Designing a minibinder against an MPN domain-containing protein

The target is an MPN domain-containing protein from Alphaproteobacteria, possibly a single domain of it: MEIGTARDAERLLAPCFAGAEAEKLAILHLDGDRRAIAVDERPSCDLPLRAIVRAALEREAAGLIVAHNHPSGDPTPSPEDIEATRALAEVAARLGIQLHDHLIFAGGECTSFRALGLL

The starting binder has 94 residues: DPYVDKVFAKILKELGEDEAIKLYRIWRRNLDLVRKLRDRMIEEFEKAGIKDKDKFENALDEFLKNPNSPEAFLKFIRIMIEALEEYLEAARRQ

Backbone model:
Amino acid sequence: MEIGTARDAERLLAPCFAGAEAEKLAILHLDGDRRAIAVDERPSCDLPLRAIVRAALEREAAGLIVAHNHPSGDPTPSPEDIEATRALAEVAARLGIQLHDHLIFAGGECTSFRALGLL
Amino acid sequence: DPYVDKVFAKILKELGEDEAIKLYRIWRRNLDLVRKLRDRMIEEFEKAGIKDKDKFENALDEFLKNPNSPEAFLKFIRIMIEALEEYLEAARRQ
């Protein structure tokens, strides 16, 4: 499946967070043509930069979209979310992997870092 | 950013042979990215006074001229790791 827009990514990733009562992380791996390779899910809300990037290398991903949820219903990125996303984007870029977006699922809404100018 | 630099260096240092081949393929397909990384790292190494900056620059240039040579890539990676470790040690001393 080709991921051309944030809405495409939203549709593919939303099921990962259905019924979730705790924060969790999903990572969508993309090839050079923005086709979905794999989705990894993790029970933690932190961004484990090394683990994400090493998984991307293993899958030969050219791109990533990361997503997590806020069970509170507040889609607002935290300062920690912003800093971790910037760091992930920079490490990935050094390895030739583009972080395309970070999505937050909260209260039935999906918020895009790229749309907010944070990425 | 020292945190980003540490994570990057750790990833490179811990690469297995299969992972290194995958990184080689990624960089072989996107040489403009590698050139941008080169310029940024040389600038940072120069500011930190890294003694082996010329060695790093030469190894990267050899890979860019011979992108079908996994040997040139592996040599470059080893030299990059050494330079990153020196850079991070210099930053720690401040």
């Amino acid at each position: 499946m080709e991921i051309g827009t944030a809405r495409d990514a939203e549709r593919l990733l939303a099921p990962c967070f259905a019924g979730a009562e705790a924060e969790k992380l999903a990572i969508l791996h993309l090839d050079g043509d923005r086709r979905a390779i794999a989705v990894d899910e993790r029970p933690s809300c932190d961004l484990p930069l090394r683990a994400i990037v090493r998984a991307a290398l293993e899958r030969e991903a050219a791109g990533l979209i990361v997503a997590h949820n806020h069970p509170s219903g507040d889609p607002t990125p935290s300062p920690e979310d912003i800093e971790a996303t910037r760091a992930l984007a920079e490490v990935a870029a050094r390895l030739g992997i583009q972080l395309h977006d970070h999505l937050i699922f909260a209260g039935g809404e999906c918020t895009s870092f790229r749309a907010l100018g944070l990425l | 950013d020292p945190y980003v630099d540490k994570v990057f260096a750790k990833i490179l240092k811990e690469l297995g042979e299969d992972e290194a081949i995958k990184l080689y393929r990624i960089w072989r397909r996107n040489l403009d990215l590698v050139r941008k990384l080169r310029d940024r790292m040389i600038e940072e190494f120069e500011k930190a006074g890294i003694k082996d900056k010329d060695k790093f620059e030469n190894a990267l240039d050899e890979f860019l001229k011979n992108p079908n040579s996994p040997e040139a890539f592996l040599k470059f990676i080893r030299i990059m790791i050494e330079a990153l470790e020196e850079y991070l040690e210099a930053a720690r001393r401040q």

The site is mostly helical. The target's Leu49, Val53, Leu57, Ala87, Val91 and Leu95 form a nonpolar surface, bordered by basic Arg50, Arg54, Arg86 and Arg94 and acidic Glu58, Glu83 and Glu90, with Glu60 and Ala61 in an adjoining loop. The binder meets it mainly with its first two helices. All structures and binding effects here are predicted by computation, and none has been measured.

Each step mutates the current lead, the best design so far. Residues below numbered up to 44 are the binder's, and those from 49 upward are the target's.

A quick check on L15F/E19D: gain, loss, or wash? A large predicted loss. In the starting binder, the loop residue Leu15 grazes the target's Leu57, and Glu19 in helix 2 forms a salt bridge with Arg54. The variant has no reliable bound structure, so we cannot tell whether the bulkier ring or the shorter acid is responsible.

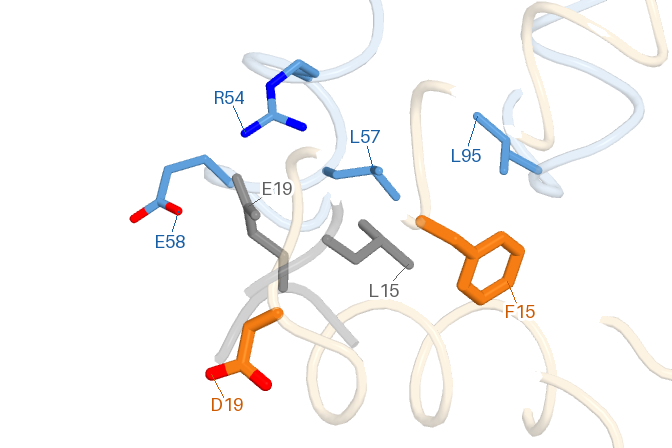
L15F/E19D overlaid on the earlier pose near Arg54, Leu57, Glu58 and Leu95, with old side chains gray, new ones orange and target residues blue. Only one of the repeated predictions is pictured each time, with dashes for its possible hydrogen bonds; the text follows the consensus of the predictions, so the two can differ.

Does K22Y favor binding or disfavor it? It is predicted to disfavor it strongly. Lys22, in helix 2, lies against the target's Glu58 and Glu60, holding Glu58 by a salt bridge and a backbone hydrogen bond. Tyrosine gives up the positive charge, and the model cannot place this variant with confidence.

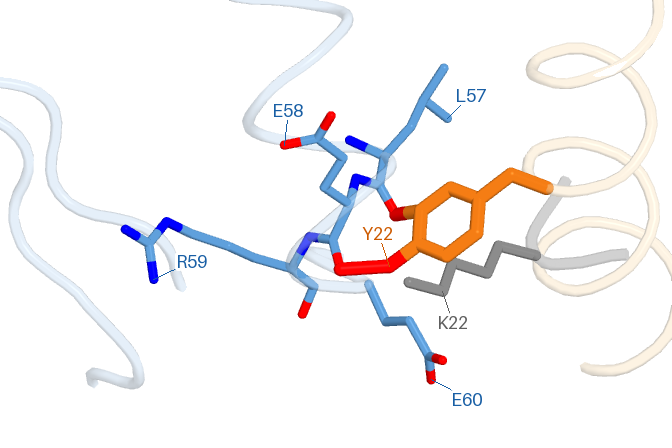
K22Y beside the target's Leu57, Glu58, Arg59 and Glu60.

How does K22S/L37M alter the interaction? It leaves the predicted interaction about the same. Ser22 trades lysine's contacts for packing and a backbone hydrogen bond at the target's Leu57, which Glu19 now touches too. In helix 3, Met37 loses leucine's contact with Arg94. The charge at position 22 thus seems replaceable, and the starting design remains the current lead.

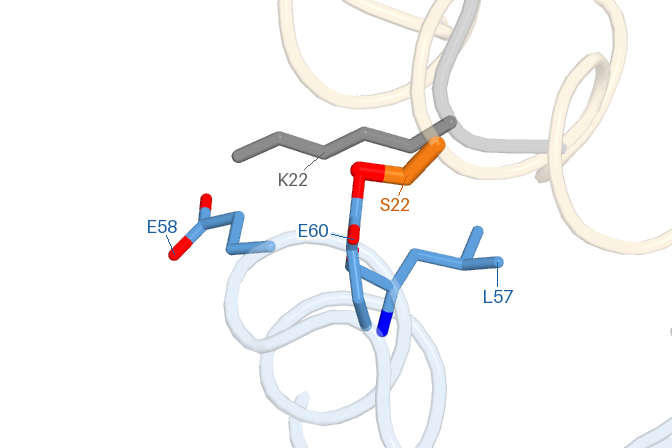
K22S with the target's Leu57, Glu58 and Glu60.

Is the K10E/I11V/G16S/K22Y variant worse at binding than the current lead? No, it is predicted to be far better, and all four mutations are carried forward. In helix 1, Lys10 sat against the target's Arg50, positive beside positive, whereas Glu10 forms a salt bridge with it. The smaller Val11 keeps Arg50 and Val53 but releases Leu95. Loop position 16 makes no steady contact before or after. Tyr22 rests on Leu57, Glu60 and Ala61 and hydrogen-bonds to the backbone of the latter two.

Removing the charge clash is a plausible contributor, but no mutation can take the credit alone. Notice that K22Y fared badly by itself, so its value appears to depend on its company.

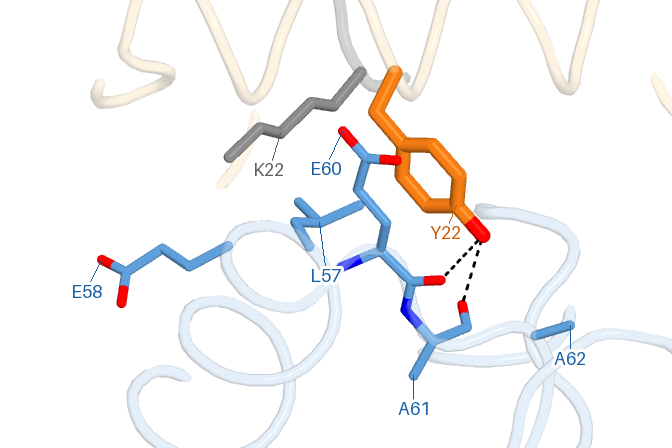
K22Y among the target's Leu57, Glu58, Glu60, Ala61 and Ala62.

What of V11Y/R40E: gain, loss, or wash? A heavy loss, by prediction. Tyr11 reaches the target's Leu57 and Leu95 but leaves Arg50, and Glu14 loses a backbone hydrogen bond to Arg54. In helix 3, Arg40 was near the like-charged Arg94, and Glu40 is near the like-charged Glu90. The ring may be too large for position 11, though the pairing leaves that uncertain.

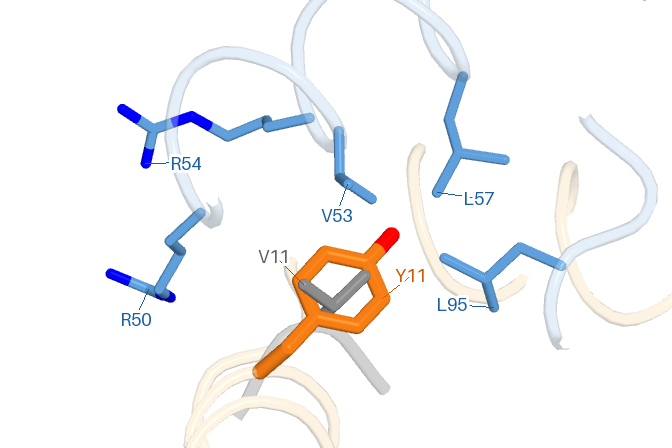
V11Y with the target's Arg50, Val53, Arg54, Leu57 and Leu95.

Does L33I help binding or hinder it? The model says it hinders it greatly. Leu33, in helix 3, only brushes the target's Ala93, Arg94 and Gly96, and Ile33 has no steady contact. Farther off, Tyr3 loses Ala87 and Val11 loses Arg50. Branching close to the backbone may disturb how the binder's helices sit, since the slight local contacts hardly explain the result.

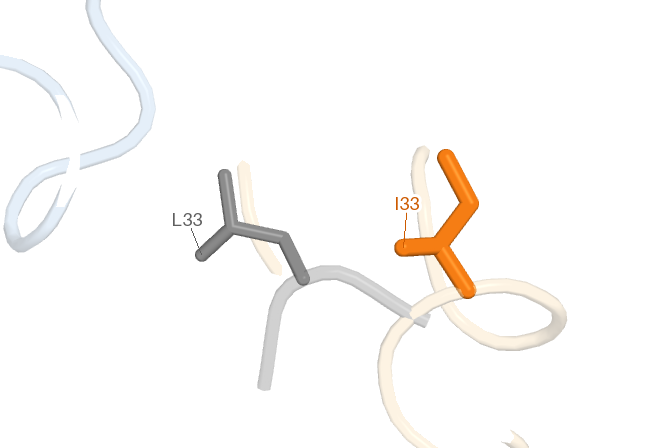
L33I, with the earlier binder overlaid on the new pose and no target residue close enough to draw.

How does E19S change the interaction? It enhances the predicted interaction, and Ser19 joins the current lead. Glu19 formed a salt bridge with the target's Arg54 and leaned on Leu57, but it also sat beside the negative Glu58. Serine only skims Leu57 and Glu58, while Glu14 exchanges its backbone hydrogen bond to Arg54 for packing on Arg50. Relief from repulsion may be worth more here than the salt bridge.

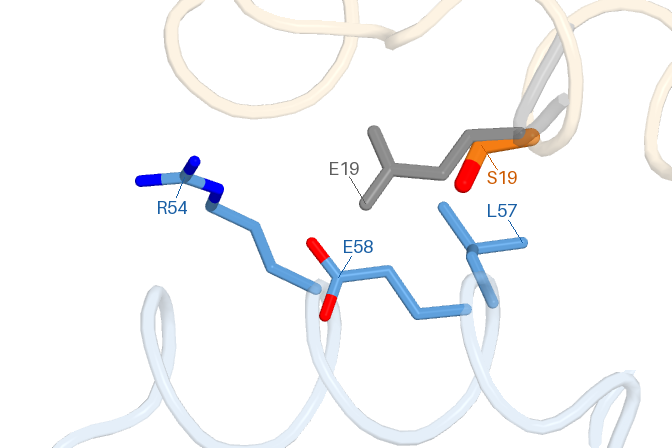
E19S near the target's Arg54, Leu57 and Glu58.

Is the Y3F variant a weaker binder than the current lead? Yes, it is predicted to be much weaker. Tyr3, early in helix 1, lies on the target's Leu49 and Ala87. Phe3 holds neither, and Asp1 loses its salt bridge to Arg86. Only a hydroxyl has gone, and it had no identified hydrogen bond to the target, so the contacts do not reveal why it matters so much.

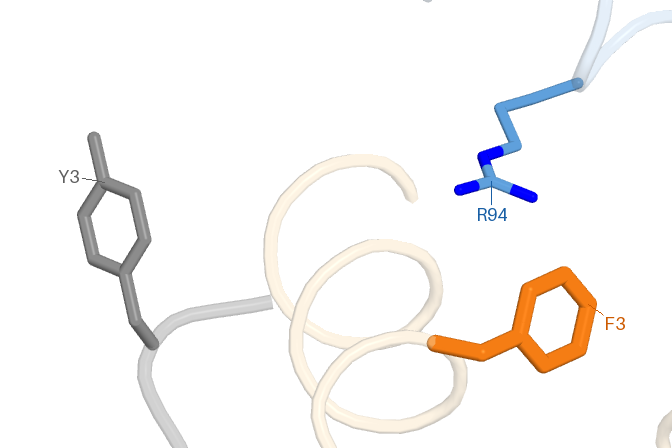
Y3F, with the earlier binder overlaid on the new pose and the target's Arg94 drawn.

Now Y24H/R40E: gain, loss, or wash? A predicted gain, and both mutations are kept. Position 24, in helix 2, has no steady target contact with either side chain. Arg40 in the current lead pairs with the target's Glu90 but also lies near the positive Arg94. Glu40 loses both the attraction and the repulsion, and just grazes Arg94. An acid may suit this arginine-rich surface, but His24 could equally be acting within the binder. R40E also accompanied V11Y, which now looks the likelier cause of that loss.

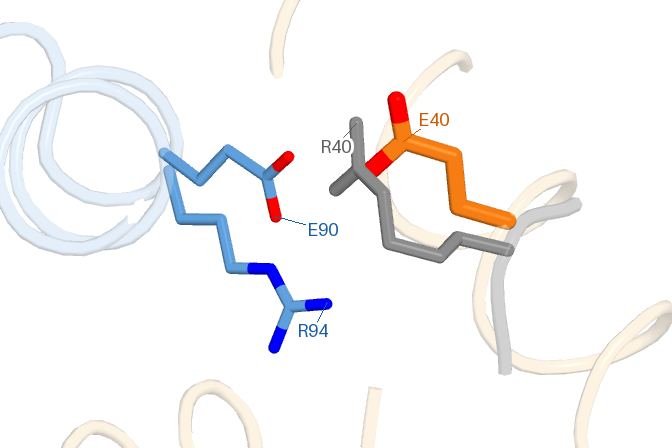
R40E near the target's Glu90 and Arg94.

Does K13R favor binding or disfavor it? Neither, it seems from the prediction. This helix 1 position keeps its charge and makes no steady target contact either way. Lys13 stays.

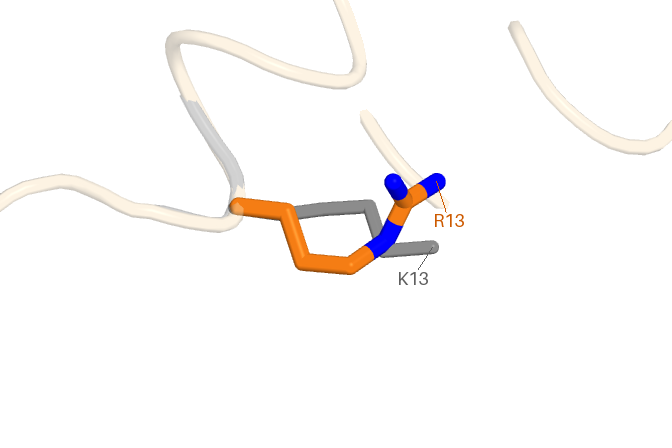
K13R, with no target residue near enough to draw.

What does D1S/E10K/Y22M/R25P do to the interaction? It sharply diminishes the predicted interaction. Salt bridges vanish from Asp1, in the opening loop, to the target's Arg86, from Glu10 to Arg50, and from Arg25, in helix 2, to Glu60. Met22 touches Leu57 and Glu58 without tyrosine's backbone hydrogen bonds, and helix 1 loses some of its packing. Proline may also distort helix 2, but the blame cannot be divided.

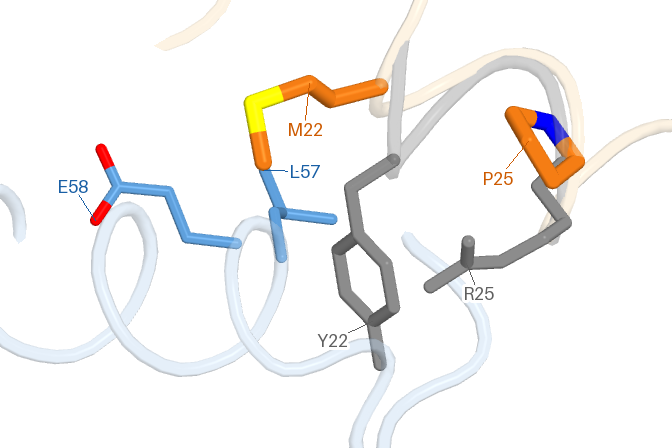
Y22M/R25P near the target's Leu57 and Glu58, with the earlier binder overlaid on the new pose.

Does the V4D variant bind less well than the current lead? Yes, far less well in the model. Val4, in helix 1, nestles against the target's Ala87, Glu90 and Val91. Asp4 keeps Ala87 and gains a salt bridge to Arg86, but loses the other two. Apparently the new ion pair cannot pay for placing a charge on a largely nonpolar patch.

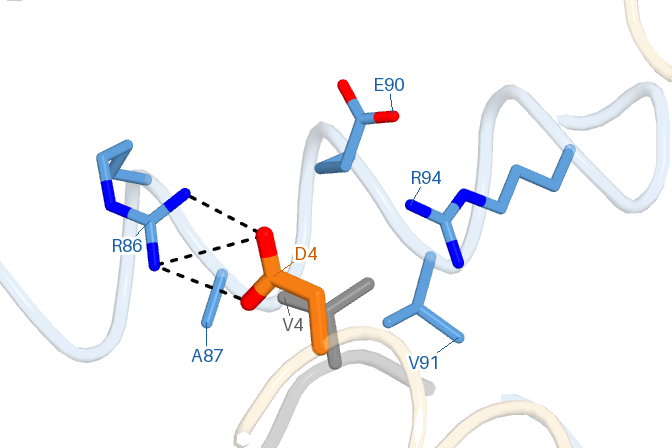
V4D among the target's Arg86, Ala87, Glu90, Val91 and Arg94.

And D5M/D18K: gain, loss, or wash? A predicted wash, so neither is kept. In helix 1, Met5 gives up aspartate's salt bridge with the target's Arg94. In helix 2, Asp18 had no steady contact, whereas Lys18 reaches Glu60 and hydrogen-bonds to the backbone of Glu58. The effects may cancel, or both may be small.

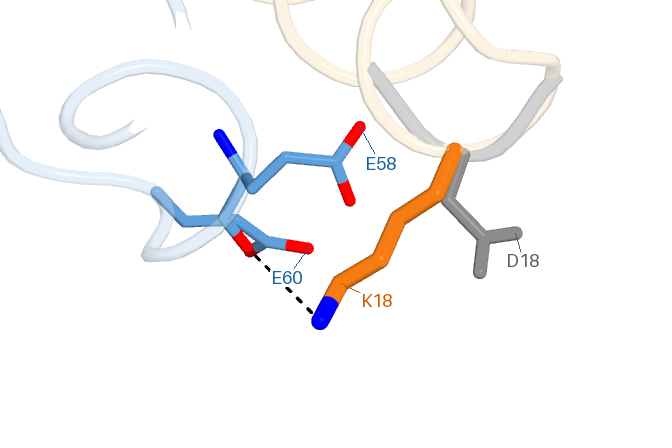
D18K beside the target's Glu58 and Glu60.

Is D1Y/Y3F/V7S/L23W good for binding or bad for it? Very bad, according to the prediction. In the current lead, Asp1 pairs with the target's Arg86, Tyr3 covers Leu49 and Ala87, Val7 in helix 1 touches Leu49, Arg50 and Val91, and Leu23 in helix 2 meets Leu95. The variant yields no trustworthy complex to inspect. Y3F was already costly alone, so we learn little about the others.

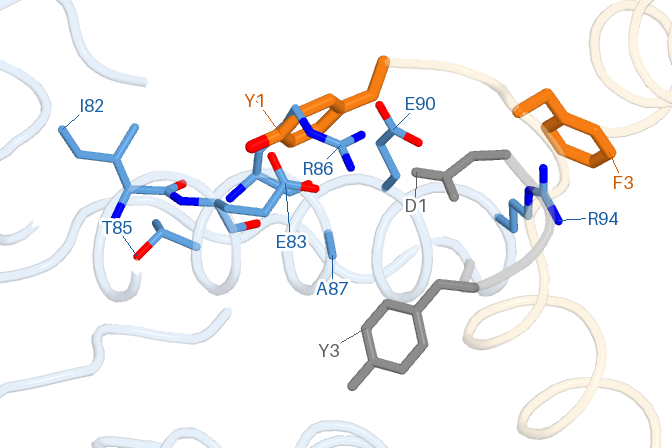
D1Y/Y3F overlaid on the earlier pose, near the target's Glu83, Arg86, Ala87 and Glu90.

How does Y3R/D5M affect the interaction? The predicted interaction is diminished. Arg3 forms a salt bridge with the target's Glu83 in place of tyrosine's packing on Leu49 and Ala87. Met5 loses the bridge to Arg94, and Asp1 loses the one to Arg86. One new ion pair seems not to cover these losses.

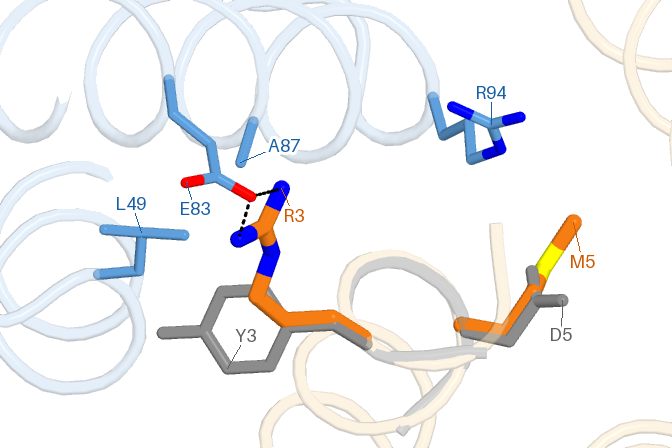
Y3R/D5M with the target's Leu49, Glu83, Ala87 and Arg94.

Is the V4A/F8Y/E14H/Y22W variant worse at binding than the current lead? Yes, it is expected to be far worse. In helix 1, Ala4 no longer reaches the target's Val91, although Tyr8 adds that contact to phenylalanine's packing on Arg94 and Leu95. His14 drops glutamate's salt bridges to Arg50 and Arg54. Trp22 lacks tyrosine's backbone hydrogen bonds, and the bridges from Glu10 and Arg25 also disappear. The lost polar contacts may account for much of this, though no mutation is isolated.

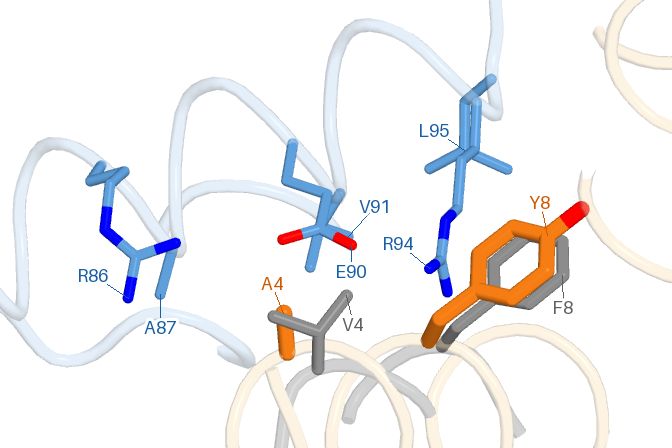
V4A/F8Y against the target's Ala87, Glu90, Val91, Arg94 and Leu95.

How about Y3R/E43K: gain, loss, or wash? A wash in the model, and the current lead stands. Arg3 gives up tyrosine's packing and only grazes the target's Glu83, Ala84 and Ala87. Position 43, in helix 3, has no steady contact with either charge. Asp1 loses its bridge to Arg86 but escapes the like-charged Glu83, and Ile26 gains Gly96. Arginine at position 3 can thus be tolerated where phenylalanine was not, which packing alone does not explain.

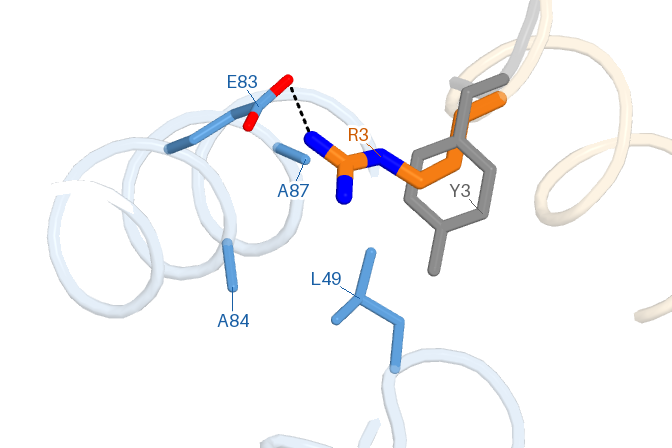
Y3R near the target's Leu49, Glu83, Ala84 and Ala87.

Does R25K favor binding or disfavor it? Neither, as far as the prediction shows. Lys25 loses arginine's salt bridge with the target's Glu60, which suggests that this bridge contributes little. Arg25 stays.

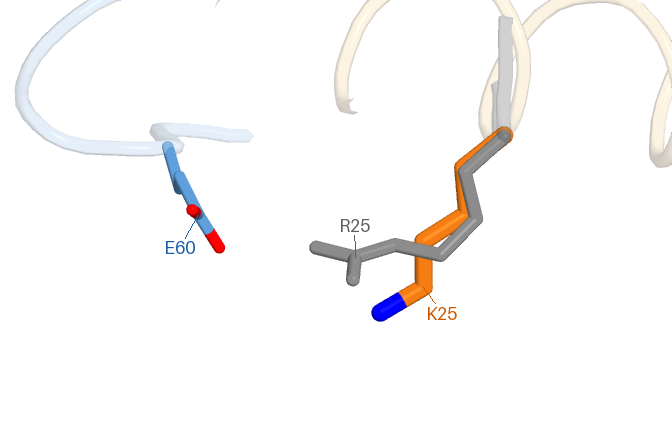
R25K beside the target's Glu60.

The best design overall carries K10E/I11V/G16S/E19S/K22Y/Y24H/R40E. It is predicted to bind far better than the start, with a confidently modelled interface.

Its sequence is: DPYVDKVFAEVLKELSEDSAIYLHRIWRRNLDLVRKLRDEMIEEFEKAGIKDKDKFENALDEFLKNPNSPEAFLKFIRIMIEALEEYLEAARRQ

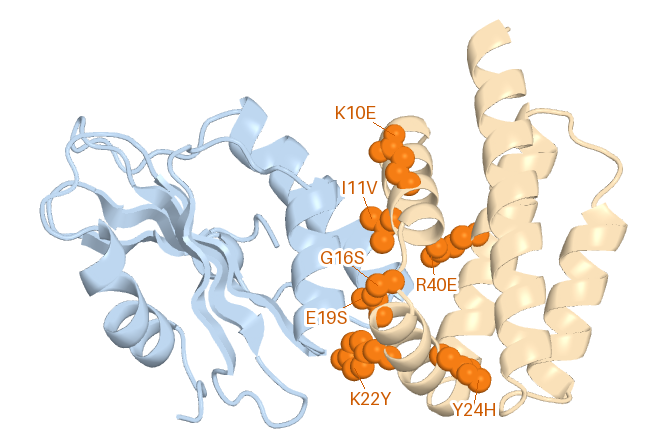
The whole final complex, with the target pale blue, the binder pale orange and the side chains that differ from the start as orange spheres.

So what does this target want? The predictions favor a nonpolar face on the binder's helix 1, with Val4, Val7, Phe8 and Val11 covering the target's Ala87, Val91, Leu49, Leu95 and Val53, supported by Leu23 from helix 2. They favor tyrosine over phenylalanine at position 3, and leucine over isoleucine at 33.

Around that core, the best design offers acids to the target's arginines: Glu10 to Arg50, Glu14 to Arg50 and Arg54, Asp1 to Arg86, and Asp5 and Glu44 to Arg94, though none was tested alone. Near the target's acidic Glu58 and Glu60, the predictions favor a small neutral residue at 19 and a tyrosine at 22 that reaches the loop backbone, the latter only alongside its companion mutations. Positions 13 and 25 accept either lysine or arginine.

The predictions argue against an acid at position 4 and, less certainly, a large ring at 11 or lysine facing Arg50. They also warn against adding a salt bridge at the cost of nonpolar packing, or keeping one that holds an acid beside another acid.